Mutational analysis of a minibinder against an Ltp-like helix-turn-helix protein

The target was a putative host cell surface-exposed lipoprotein with an Ltp-like helix-turn-helix region, from the Terrabacteria group, and the sequence used may represent one domain of it. Its binding site spanned helices and loops, mixing methionines and tyrosines with polar and charged residues.

Target sequence: MIKAATYSKTMHMSKQGIYDQLTSEYGEKYSTEAAQYAVDNLKADYNANALAKAKDYQTNMAMSPESIREQLTSTAGEKFTPEEAGYAIQHLNQ

Starting minibinder, 63 residues: SKLTLEEKERLIRMILADIEMLANAFKIRAKHAKGKEHYKQIFNIFLKAYESKVKRIKEILNN

Predicted structure:
Amino acid sequence: MIKAATYSKTMHMSKQGIYDQLTSEYGEKYSTEAAQYAVDNLKADYNANALAKAKDYQTNMAMSPESIREQLTSTAGEKFTPEEAGYAIQHLNQ
Amino acid sequence: SKLTLEEKERLIRMILADIEMLANAFKIRAKHAKGKEHYKQIFNIFLKAYESKVKRIKEILNN
Repeated sequence: MIKAATYSKTMHMSKQGIYDQLTSEYGEKYSTEAAQYAVDNLKADYNANALAKAKDYQTNMAMSPESIREQLTSTAGEKFTPEEAGYAIQHLNQ
Repeated sequence: SKLTLEEKERLIRMILADIEMLANAFKIRAKHAKGKEHYKQIFNIFLKAYESKVKRIKEILNN
């Protein structure tokens, strides 16, 4: 719980990204059941996290909205849902 | 006042996760490079970001 909240709040991570960090051999080494419980019960604003990441990619990495959407949803990247990425792209210029 | 070993490890793991995300973002961005000079410009933007993250890790290690 505390580590999951830190990953969400400080790193603006997706739900799947937090799960993968919790279960990683080089991360927190949670069991799959404990990690799933932690992310299912974590009160996080994943839309806001996706938007924060999108703003960073646009501002600091000069990425287009199309490239940002791809990175946000990539299984090798941020692992946000298509809906969370859509929210981020929609709000990127607001 | 000084970071414990556990605190250092936790902070470094967070930055390493960021580095993994950055590597994939570079791959996506570089797909749209329009020639060698454009690729070099993209690479330099991402290299600067990597260097900043490595610097942060070194600061944590030296705390």

All structures and effects on binding were computed predictions, not laboratory measurements. Each round made one mutation in the working design, the best binder up to that point.

In round 1, I28Y left the predicted hold on the target far looser. Ile28, in the binder's first helix, had rested against target Ser67, Glu70 and Gln71. The variant could not be placed reliably, so a poor fit of the large ring was only a possibility.

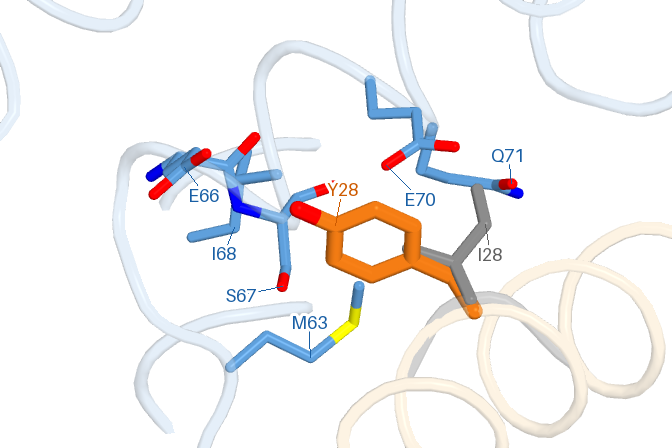
I28Y overlaid on the earlier pose near target Ser67, Glu70 and Gln71, with the old side chain gray, the new one orange and target residues blue. Only one of the repeated predictions is pictured each time, with dashes for its possible hydrogen bonds; the discussion ignores those that don't recur across predictions.

Round 2 scored I28H, and the computed verdict was strongly detrimental. Again, no dependable pose emerged. Both rings may have been too broad for the space that isoleucine occupied.

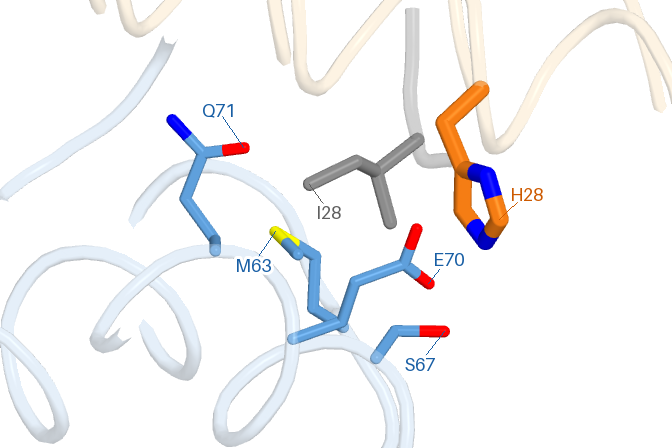
I28H with target Met63, Ser67, Glu70 and Gln71.

What R29Q produced in round 3 was much tighter predicted binding. Binder Arg29, in the first helix, had hydrogen-bonded to the backbone of target Ala62. Glutamine bonded to the backbone of target Met61 instead and stayed against Met63, while binder Ala49 lost contact with Met61. A shorter, neutral amide probably suited this uncharged stretch better. R29Q was carried forward.

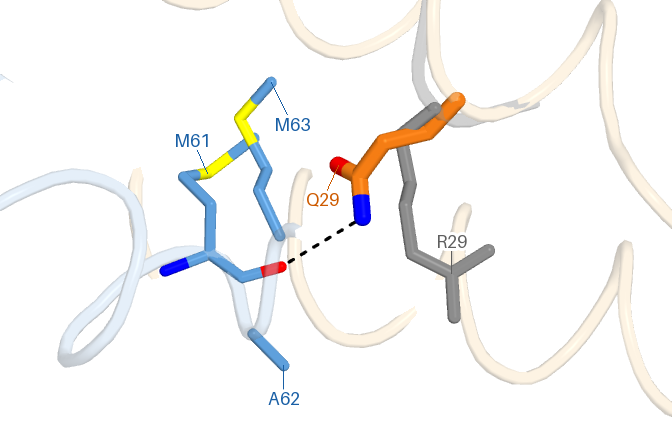
R29Q with target Met61, Ala62 and Met63.

Scoring R10F in round 4 suggested better predicted binding. Arg10, early in the binder's first helix, had only grazed target Lys3, whereas phenylalanine lay against Lys3, Thr6, Tyr7 and Glu28. Binder Arg13 exchanged a hydrogen bond to the backbone of target Gly27 for a salt bridge with Glu28, although it also neared the like-charged Lys3. The broader packing plausibly drove the gain, and R10F was kept.

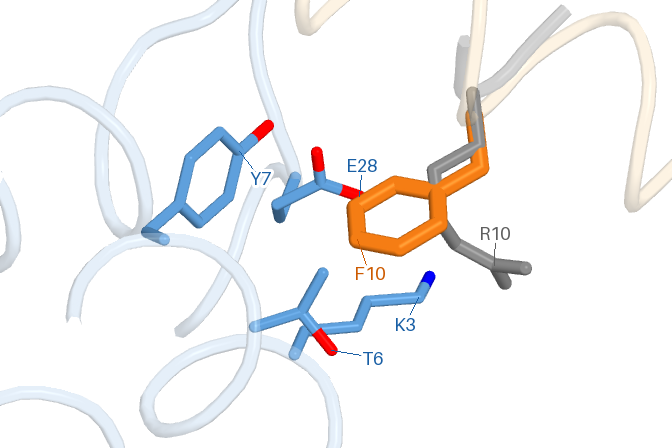
R10F with target Lys3, Thr6, Tyr7 and Glu28.

In round 5, M21A loosened the modelled hold relative to the working design. Binder Met21, midway along the first helix, had covered target Gly77 and Glu78. Alanine preserved the backbone hydrogen bond to target Gln71 but could not reach that loop, which likely explained the decline. Among other shifts, binder His32 lost its hydrogen bond to target Glu70.

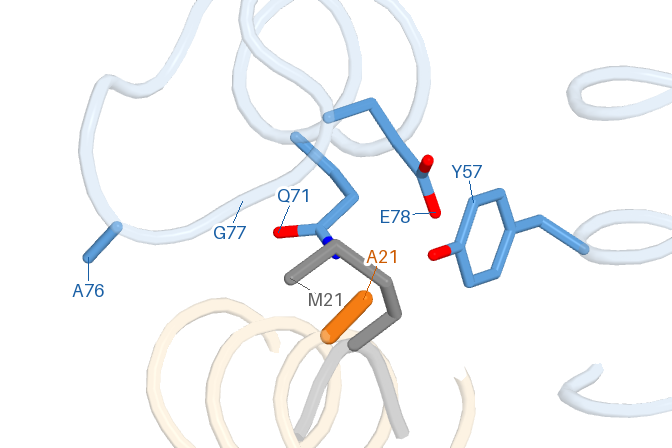
M21A with target Gln71, Gly77 and Glu78.

The computed verdict on I45T in round 6 was inconsequential. Both side chains touched target Met61 from the binder's second helix, suggesting that a smaller, more polar branched residue could serve equally well. Ile45 stayed in the working design.

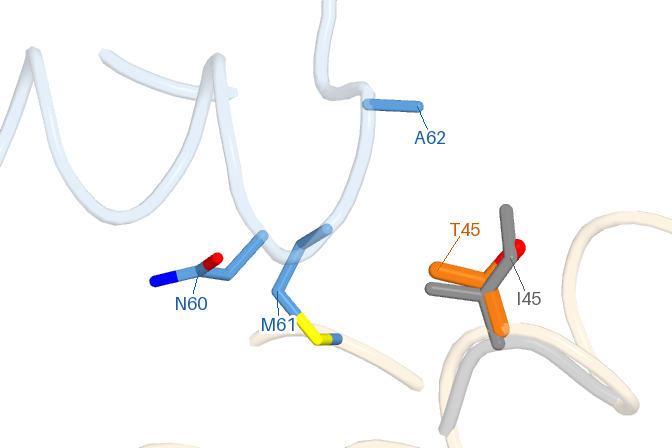
I45T with target Asn60, Met61 and Ala62.

In round 7, L22Q produced essentially unaltered predicted binding and was not adopted. Glutamine at this first-helix position leaned on target Met61 as leucine had, with only scattered packing changes elsewhere. The contact apparently did not require a fully nonpolar side chain.

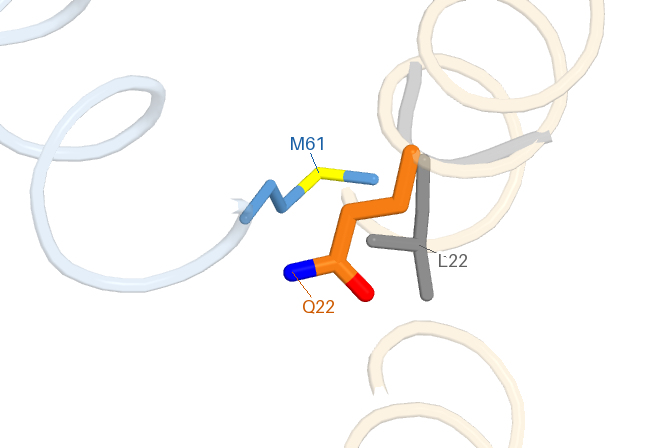
L22Q with target Met61.

Scoring L22Y in round 8 suggested about the same predicted binding. Tyrosine reached beyond target Met61 to Asp56, Tyr57 and Asn60, and hydrogen-bonded to Asp56. However, binder Asp18 now sat near target Asp56, and their repulsion may have offset the added contacts. Leu22 was retained.

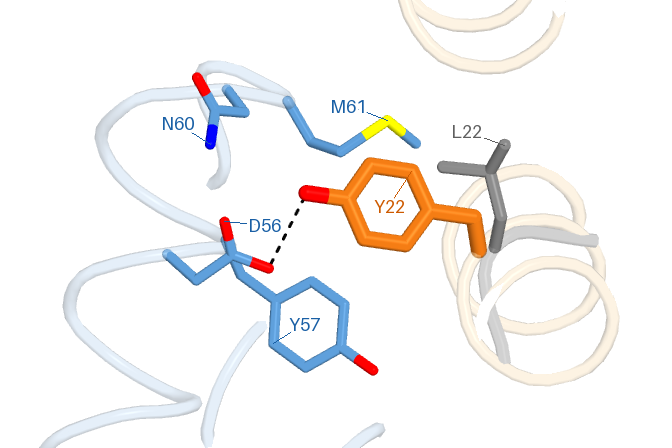
L22Y with target Asp56, Tyr57, Asn60 and Met61.

In round 9, F10E left the binder's predicted hold looser. Glutamate formed a salt bridge with target Lys3 but gave up the ring's packing against Lys3, Thr6, Tyr7 and Glu28. Charge pairing seemed a poor substitute for covering this patch.

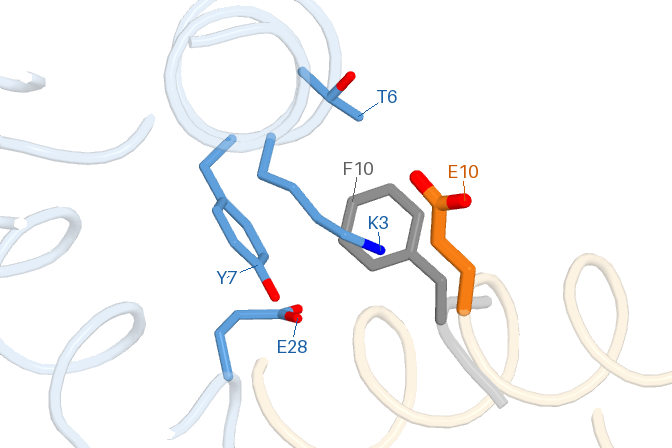
F10E with target Lys3, Thr6, Tyr7 and Glu28.

Round 10 scored D18F, with a strongly detrimental computed verdict. Asp18, in the binder's first helix, had contacted target Met11 and formed a salt bridge with Lys53, whereas phenylalanine merely brushed Met11. Binder Met14 also lost contact with target Thr6, and binder His32 lost its bond to target Glu70. The bulky ring may have unsettled the helix while offering little packing in return.

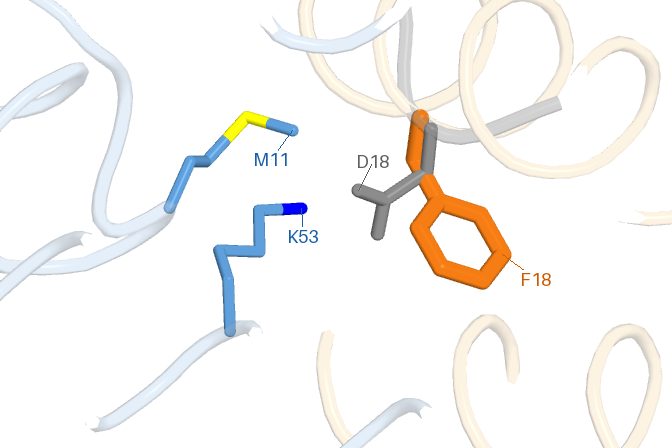
D18F with target Met11 and Lys53.

What M14Q produced in round 11 was weaker modelled binding. From the first helix, binder Met14 had spread across target Thr6, Tyr7, Thr10 and Met11. Glutamine kept only Tyr7 and Met11, and its polar amide was probably less suited to this surface than the flexible, nonpolar methionine.

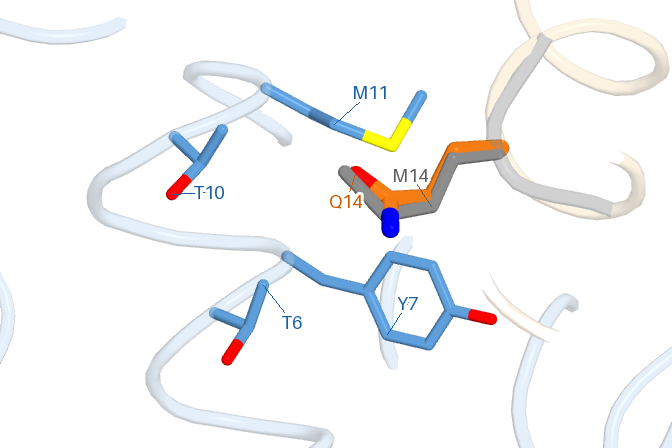
M14Q with target Thr6, Tyr7, Thr10 and Met11.

Scoring I28V in round 12 suggested essentially unchanged predicted binding. Valine still met target Ser67 and Glu70, though not Gln71, and binder Asn24 lost its hydrogen bond to target Ser74. A compact, branched aliphatic residue appeared sufficient here. The working design kept Ile28.

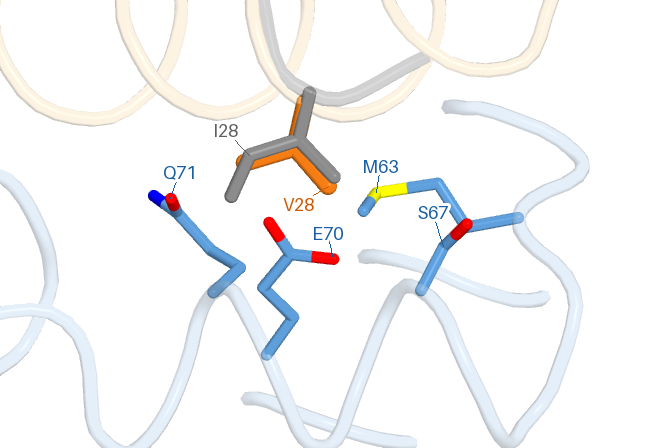
I28V with target Ser67, Glu70 and Gln71.

In round 13, F10N loosened the predicted hold on the target. Asparagine hydrogen-bonded to target Lys3 but lacked the broad contact of phenylalanine. As with glutamate, a polar link apparently could not replace the ring.

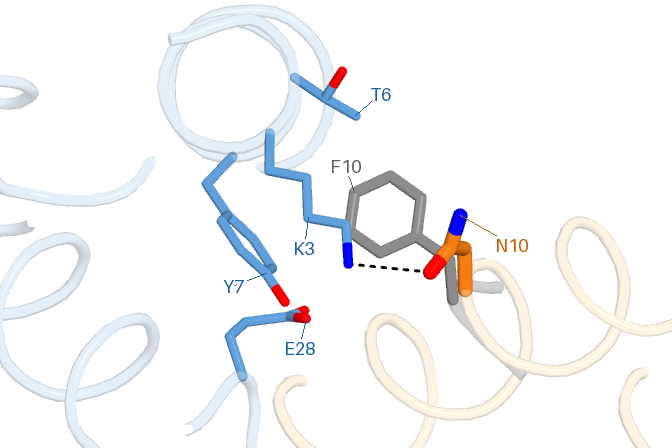
F10N with target Lys3, Thr6, Tyr7 and Glu28.

The computed verdict on I28R in round 14 was severely detrimental. Arginine gained a salt bridge with target Glu70 and hydrogen bonds to Gln71 and Ser74, but left Ser67. Meanwhile, binder Asn24 lost its own bonds to target Gln71 and Ser74 and its contact with Gly77, bonding to the Ala76 backbone instead. The long side chain seemed to displace its neighbour, consistent with the poor tolerance of large residues here.

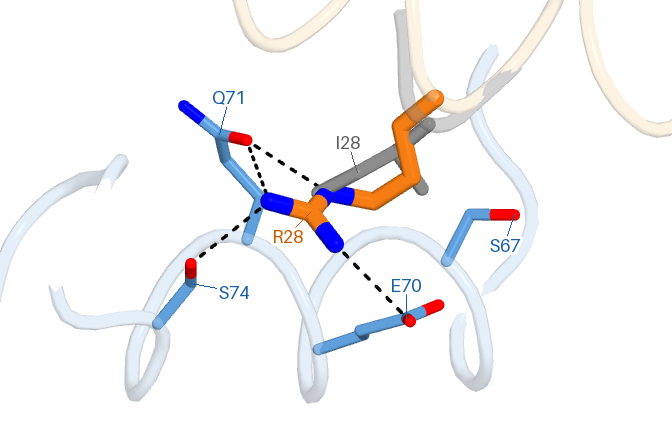
I28R with target Ser67, Glu70, Gln71 and Ser74.

In round 15, A17Y produced tighter predicted binding and was carried forward. Ala17, in the binder's first helix, had scarcely reached target Met11 and Gln21. Tyrosine settled against target Met11 and Met13 and hydrogen-bonded to Glu78, probably filling unused space. Binder Met14 lost contact with target Thr6, and binder Asp18 lost both target Met11 and the salt bridge with Lys53. That bridge therefore appeared dispensable, at least alongside Tyr17.

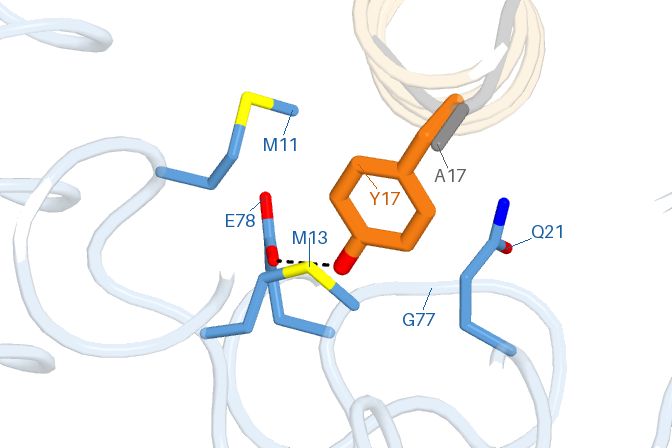
A17Y with target Met11, Met13, Gln21 and Glu78.

Scoring M14E in round 16 suggested poorer predicted binding. By then, binder Met14 packed only against target Met11, and glutamate did the same, so the contacts did not explain the decline. Placing a charge beside a nonpolar side chain may have been costly.

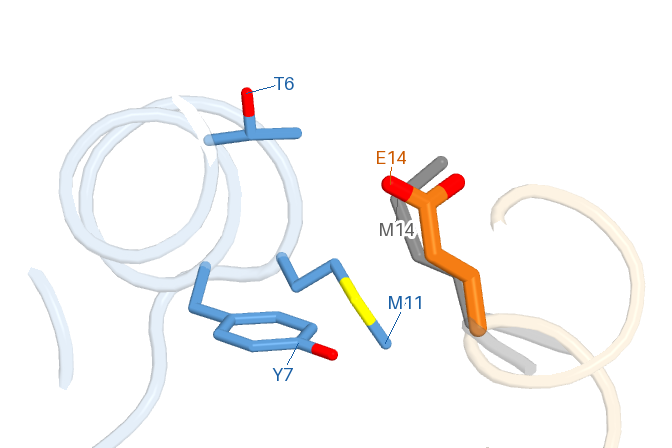
M14E with target Thr6, Tyr7 and Met11.

In round 17, K31N left the modelled hold about as it was and was not adopted. Lys31, late in the binder's first helix, had formed a salt bridge with target Glu70, while asparagine made no persistent target contact. The bridge seemed to contribute little, as is common for ion pairs exposed to water.

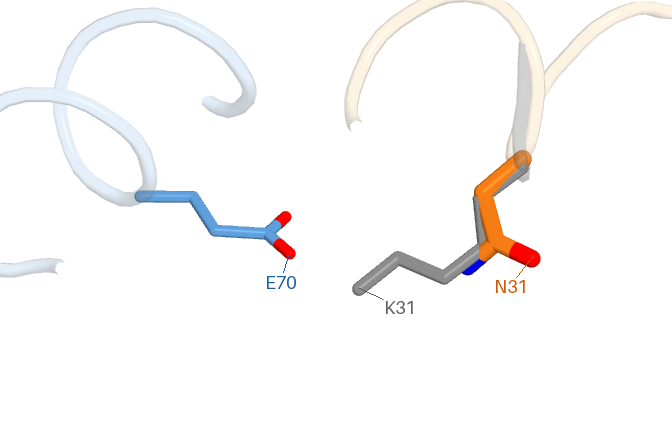
K31N with target Glu70.

The best design overall was R10F/A17Y/R29Q. It was predicted to bind far better than the starting design, and its interface was modelled with confidence.

Final sequence: SKLTLEEKEFLIRMILYDIEMLANAFKIQAKHAKGKEHYKQIFNIFLKAYESKVKRIKEILNN

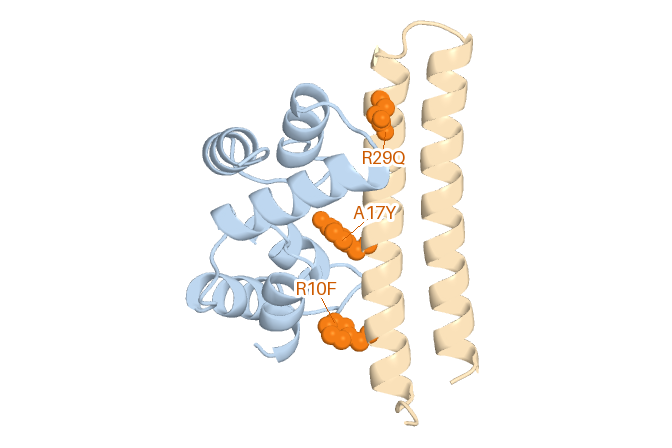
The final complex, with the target pale blue, the binder pale orange and the R10F/A17Y/R29Q side chains as orange spheres.

Taken together, the predictions favored an interface carried by the binder's first helix. At one end, they favored aromatic and nonpolar coverage: Phe10 over target Lys3, Thr6, Tyr7 and Glu28, Met14 against target Met11, and Tyr17 against target Met11 and Met13 with a hydrogen bond to Glu78. In the middle, they favored Met21, which was long enough to reach target Gly77 and Glu78. Farther along, they favored a compact isoleucine or valine at position 28 and a neutral glutamine at 29 that bonded to the target backbone. Binder Asn24 and Ala25 also sat in the interface but were never varied, while positions 22, 31 and 45 tolerated the substitutions tried.

The predictions disfavored rings or arginine at binder position 28, phenylalanine in place of Asp18, shortening Met21 to alanine, and polar or charged residues at 10 and 14. New hydrogen bonds and salt bridges were not expected to help when they came at the cost of existing packing or a neighbour's interactions.